Q: What surface of the target does this minibinder cover?

A: It covers a strand near the N-terminus of large ribosomal subunit protein uL23, from a Thermoplasmata archaeon, and a neighboring helical face that mixes hydrophobic and charged side chains. All structures and outcomes here are computed, with a prediction model's score judging each mutant in place of an experiment.

Q: The target sequence is: MSDLRHRILLHAYVTEKSMDEMERQNKLEFKVDQRATRAEVKRAVEQIYQCKVDKVNVKIVKAGKIATVRFKKEYSAEDIGSRAGVF

The starting binder, our first reference, is: STFEAEGNFERIDDKTGKILKYDIKFIAKDDDYTAEINGKTYKATKQQENLYSLDADGKSYVILFLDGRMFLQVTPNWKPPNQ

Computed backbone of the complex, before any changes:
Amino acid sequence: MSDLRHRILLHAYVTEKSMDEMERQNKLEFKVDQRATRAEVKRAVEQIYQCKVDKVNVKIVKAGKIATVRFKKEYSAEDIGSRAGVF
Amino acid sequence: STFEAEGNFERIDDKTGKILKYDIKFIAKDDDYTAEINGKTYKATKQQENLYSLDADGKSYVILFLDGRMFLQVTPNWKPPNQ
């Protein structure tokens, strides 16, 4: 119980379509652990990238659980994606 | 202040289909932070409260402690906050 043994992984998930969404809608997609909630993803992304998130949507696809994160207008998904190492 | 934490993480590499595993032991001793990743020890940098990073083998490991959980991001080129 004193050990933190939770497996929550955030991994930027980039496709040609997700690049379009980044430019058009200020969004990034992340692969996340199946147990990750939208609230956890929002808080983790905000802390890791020092930003504010407008909303998080999740979907289950063949590749796993994908979280789509839309940033507040004061923050750029392109800039954050660069810091996430997707470019 | 001193604490230790463990995390075991897996993901599938989309390009190769291989399972990538990250067994992390994190140790904080006052202002000295280290992370053992898959048996190899690295010095970590505290970026903010509960947020640590290190660079190893061409990758950045970002470790966040939030809500009693360890979050891991492994990426080729993470830039710290406030840059």
């Amino acid at each position: 119980m004193s050990d933190l043994r939770h497996r929550i992984l955030l991994h930027a998930y980039v496709t040609e379509k997700s690049m379009d969404e980044m430019e058009r809608q200020n969004k990034l997609e992340f692969k996340v652990d199946q147990r990750a909630t939208r609230a956890e993803v929002k808080r983790a992304v905000e802390q890791i990238y020092q930003c504010k998130v407008d909303k998080v949507n999740v979907k289950i696809v063949k590749a796993g659980k994908i979280a789509t994160v839309r940033f507040k207008k004061e923050y750029s998904a392109e800039d954050i994606g660069s810091r996430a190492g997707v470019f | 202040s001193t604490f230790e934490a463990e995390g075991n993480f897996e993901r599938i590499d989309d390009k190769t289909g291989k399972i990538l595993k990250y067994d992390i032991k994190f140790i904080a001793k006052d202002d000295d932070y280290t992370a053992e990743i898959n048996g190899k020890t690295y010095k970590a940098t505290k970026q903010q409260e509960n947020l640590y990073s290190l660079d190893a083998d061409g990758k950045s490991y970002v470790i966040l402690f939030l809500d009693g959980r360890m979050f891991l991001q492994v990426t080729p080129n993470w830039k710290p906050p406030n840059q």

What does the binder mutation F71W do?

A: Predicted binding is improved, and this mutant becomes the reference. Phe71, on the binder's eighth strand, rests against target Ile8 and Ala44. Tryptophan keeps both and also reaches Glu40 and Val41, so its larger ring probably fills the space between the target's strand and helix better.

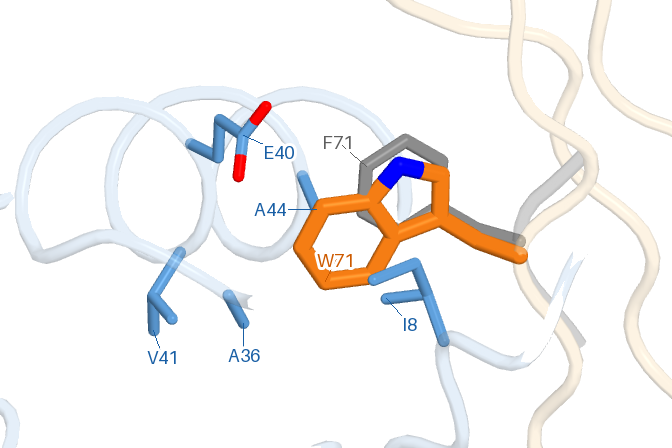
F71W beside target Ile8, Glu40, Val41 and Ala44, with the old side chain gray, the new one orange and the target blue. These views use one predicted model apiece and draw its polar contacts as dashes; the text counts only contacts that most of the models share.

Q: What about R11Y with L64R?

A: The pair is predicted to be strongly deleterious. In the reference, Arg11 on the first strand meets target Leu9 and His11, while Leu64 on the seventh covers target Ala44, Gln47 and Ile48. The mutant has no reliable docked arrangement. Burying a charge there could be costly, but either mutation may be responsible.

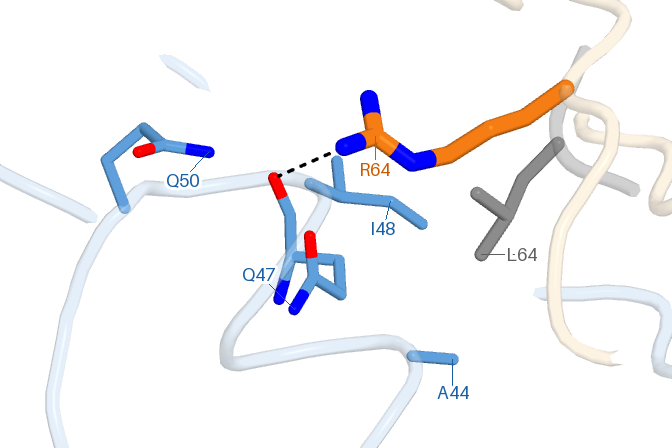
L64R with target Ala44, Gln47 and Ile48.

Q: And R11L alone?

A: Predicted binding is essentially unchanged, so the reference stays. Leucine gives up arginine's contacts with target Leu9 and His11 and finds no lasting replacement, suggesting that they contribute little.

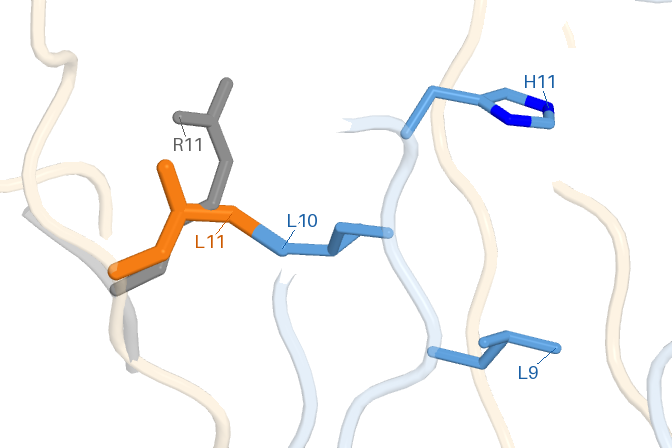
R11L near target Leu9 and His11.

Q: Suppose R11L is combined with W71F?

A: That mutant is inferior by the score. Binder Leu11 touches target His11, while the smaller ring at 71 no longer reaches target Val41. Since R11L alone is neutral, losing tryptophan is the likely cause.

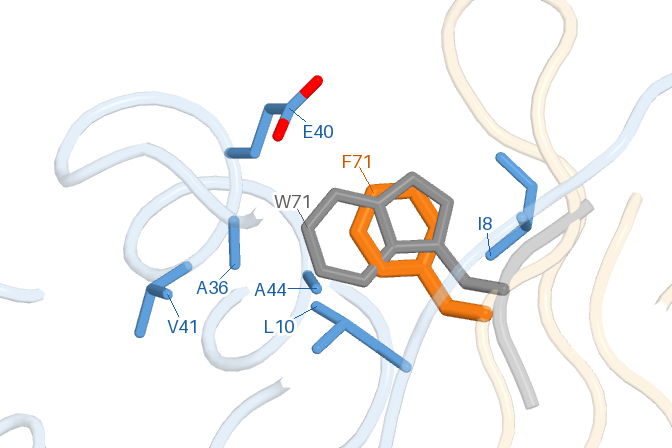
W71F among target Ile8, Glu40, Val41 and Ala44.

Q: How do the loop mutations D14E and W78F fare?

A: They are predicted to be neutral and are not kept. Binder position 14 trades a salt bridge with target Lys31 for contact with Tyr13. Position 78 leaves target Ile48 and only grazes Ser82 and Arg83. Neither original contact appears essential.

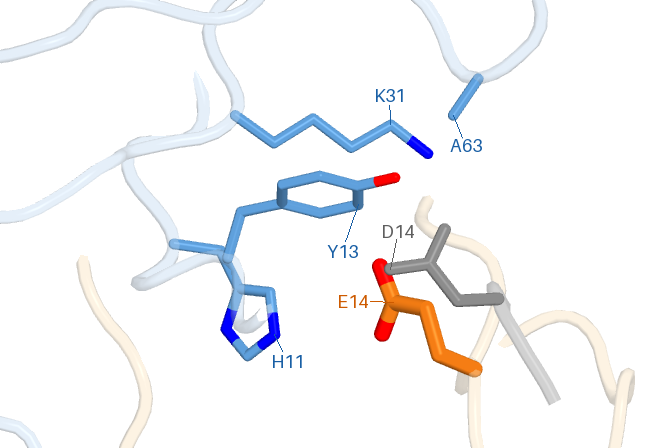
D14E near target Tyr13 and Lys31.

Q: What happens with W71K and P81A?

A: Predicted binding is sharply reduced. The model cannot place this binder with confidence. Lysine plausibly suits the largely hydrophobic site around target Ile8 and Val41 poorly, though removing the loop proline that lies against target Gln50 may also matter.

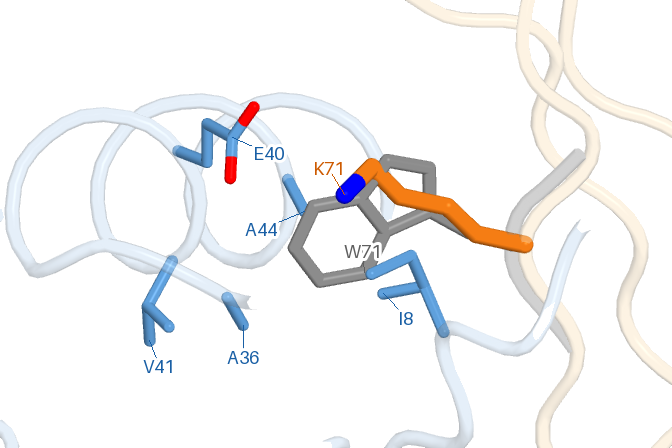
W71K, laid onto the reference pose, with target Ile8, Val41 and Ala44.

Q: And N8Y with F9S, on the first strand?

A: The score is about level, leaving the reference in place. Binder position 8 only brushes the target with either residue. Phe9 lies along target His6, Arg7 and Ile8, whereas serine retains just Ile8, with no evident net cost.

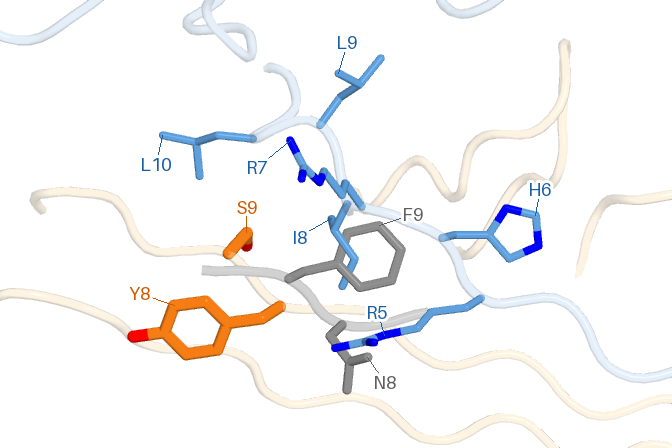
F9S and N8Y along target His6, Arg7 and Ile8.

Q: What if N8Y comes with L66D?

A: Predicted binding is reduced. Leu66, on the seventh strand, sits against target Arg43 and Ala44. Aspartate instead forms a salt bridge with Arg43 and a hydrogen bond to Gln47, and binder Tyr8 meets target Arg7. However, the binder shifts and loses its links to target Lys31. The new polar bonds may not repay the lost hydrophobic cover, although L66D is not isolated.

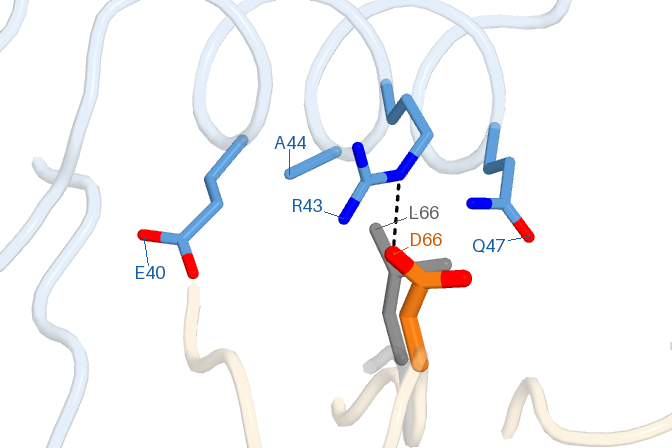
L66D facing target Arg43, Ala44 and Gln47.

Q: How does L64I with K79E compare?

A: It is inferior by the score. Of leucine's partners on the target helix, isoleucine keeps Ile48 but loses Ala44 and Gln47, perhaps because it branches closer to the backbone. In the binder's loop, Glu79 loses the backbone hydrogen bond that Lys79 makes with target Arg83. Either loss could explain the drop.

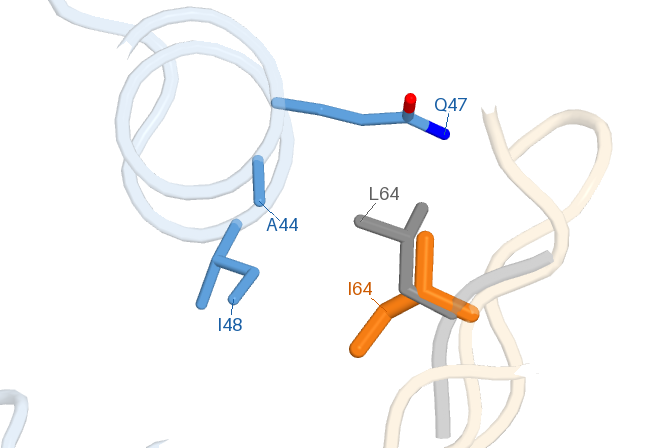
L64I against target Ala44, Gln47 and Ile48.

Q: What do L66F and R69I do?

A: They are predicted to be strongly beneficial, and this mutant is the new reference. Binder Phe66 keeps target Arg43 and Ala44 and adds Glu40. Ile69, on the eighth strand, still meets target His6 and Ile8, and lies against Glu40 in place of arginine's salt bridge. Binder Glu6, Asp67 and Gly68 gain backbone hydrogen bonds with target Arg5 or Arg7. Nonpolar packing, including on the carbon stems of charged residues, may seat the binder more closely, but the two mutations cannot be credited separately.

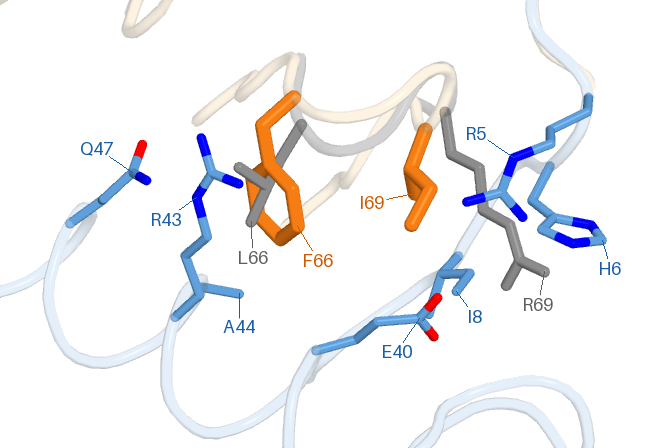
R69I and L66F with target His6, Ile8, Glu40, Arg43 and Ala44.

Q: And E4I with Q73T?

A: This mutant is superior by the score and takes over as the reference. On the first strand, Glu4 scarcely reaches the target, whereas Ile4 pairs its backbone with target Ser2. On the eighth, Thr73 exchanges glutamine's hydrogen bond to target Tyr49 for one to the backbone of Leu10. Both new residues favor strand geometry, which may help, though their shares are unknown.

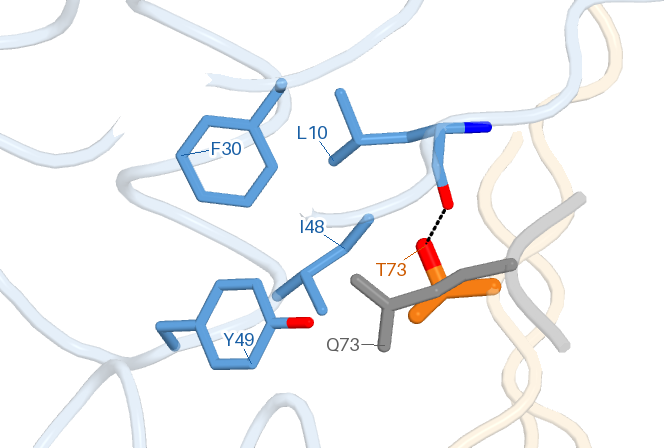
Q73T near target Leu10 and Tyr49.

Q: What is the effect of E6Y with G7D?

A: Predicted binding is greatly reduced. Binder Asp7 gains a salt bridge with target Arg7, but Tyr6 loses glutamate's contact with target Met1 and backbone hydrogen bond with Arg7. Binder Ile4 also lets go of target Ser2. Disrupted pairing along the target's N-terminus seems to outweigh the new charge pair.

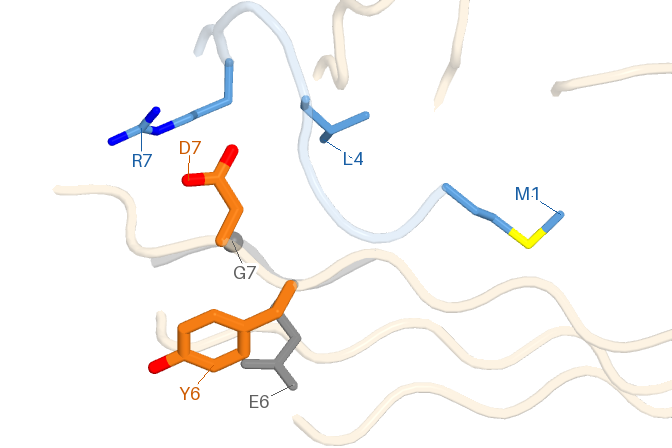
E6Y and G7D near target Met1 and Arg7.

Q: What about Q48N?

A: It is predicted to be neutral and is not adopted. Gln48, on the binder's fifth strand, only skims target Gln50, so the shorter asparagine has little to lose by falling out of steady contact.

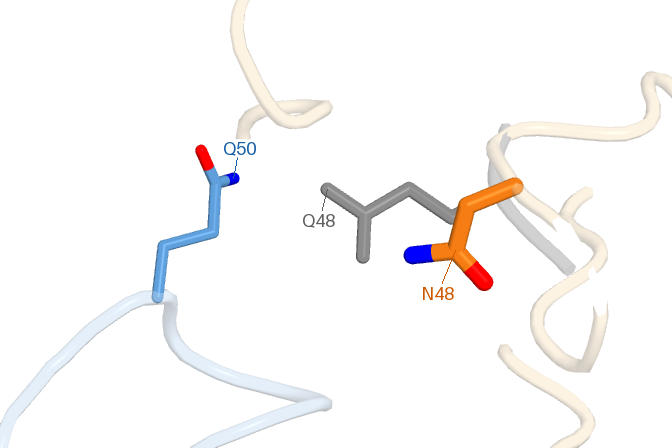
Q48N near target Gln50.

Q: And E6K with R11K?

A: The combination is predicted to be deleterious. Binder Lys6 keeps the backbone bond with target Arg7 but loses Met1, and a bond from binder Ile4 to target Ser2 disappears. Lys11 still meets target Leu9 and His11, without arginine's hydrogen bond to the latter.

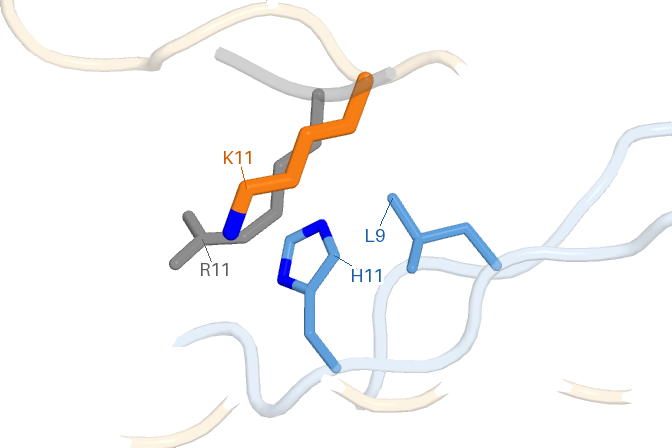
R11K with target Leu9 and His11.

Q: What if R11K is paired with Q48N?

A: Predicted binding is about unchanged, and the reference stands. Lys11 again lacks the hydrogen bond to target His11, and binder Asn48 remains marginal. This points to E6K as the previous mutant's liability, possibly because it puts a positive charge near target Arg7.

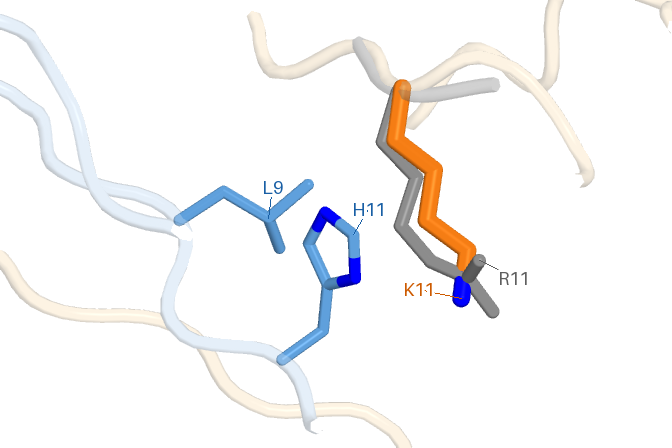
R11K alongside target Leu9 and His11.

Q: How about L64R with N77T?

A: That mutant is far inferior by the score. No dependable complex emerges. The binder's loop residue Asn77 hardly touches target Ser82 and Arg83, whereas Leu64 covers Ala44, Gln47 and Ile48. Both mutants containing L64R lose a clear pose, which implicates the arginine, although it never appears alone.

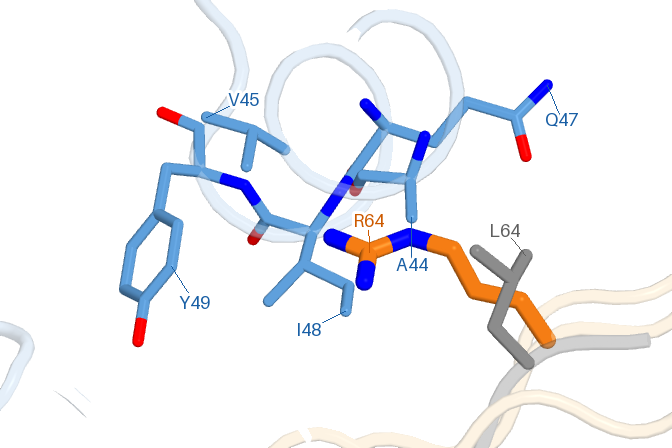
L64R, laid onto the reference pose, with target Ala44, Gln47 and Ile48.

Q: And F9M?

A: Predicted binding is heavily reduced. Phe9 spans target Arg7, Ile8 and Leu9, while methionine holds only Ile8, and binder Ile4 and Glu6 lose their backbone bonds with the target. The ring may brace this part of the interface. F9S with N8Y is tolerated in an earlier reference that lacks those bonds, so its importance probably depends on context.

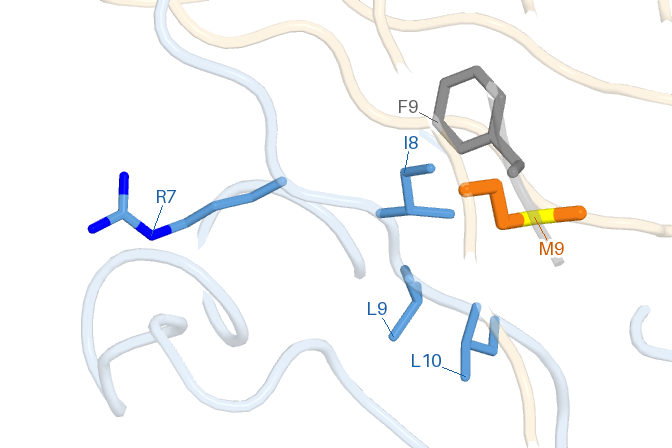
F9M along target Arg7, Ile8 and Leu9.

Q: Which design is best overall?

A: It is the one carrying E4I, L66F, R69I, F71W and Q73T, which is far superior to the start by the score and has a confidently modelled interface.

Its sequence is: STFIAEGNFERIDDKTGKILKYDIKFIAKDDDYTAEINGKTYKATKQQENLYSLDADGKSYVILFFDGIMWLTVTPNWKPPNQ

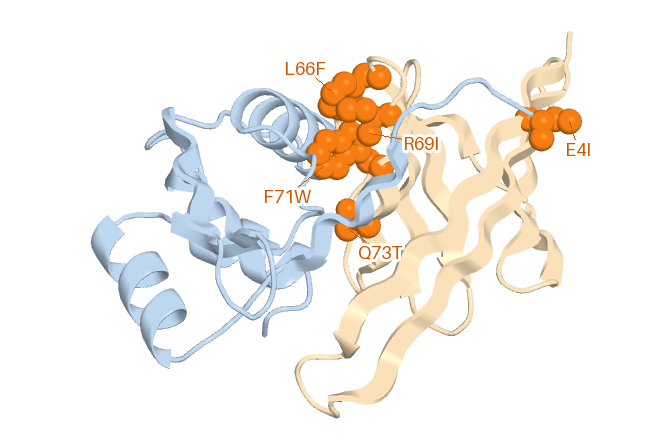
The final complex, with the target pale blue, the binder pale orange and side chains that differ from the start as orange spheres.

Q: What does this target want from a binder?

A: The predictions favor backbone pairing beside a hydrophobic patch. Binder residues 68, 70 and 72 bond along the target backbone from Arg5 to Leu10, while Ile4 and Glu6 hold the target's N-terminal stretch, apparently supported by Phe9. The strand-favoring Ile4 and Thr73 help as a pair.

For the patch, they favor tryptophan at binder position 71, between target Ile8 and Val41, and leucine at 64, over target Ala44 and Ile48. Phenylalanine at 66 together with isoleucine at 69 covers target Glu40 and its neighbors. Binder positions 11, 14, 48 and 78 tolerate some change.

The predictions argue against introducing charge at 64, 66 or 71, though each such mutation comes with a second one, and against disturbing positions 6 and 9 once the N-terminal pairing is in place. Above all, they disfavor gaining a salt bridge at the expense of packing or backbone hydrogen bonds.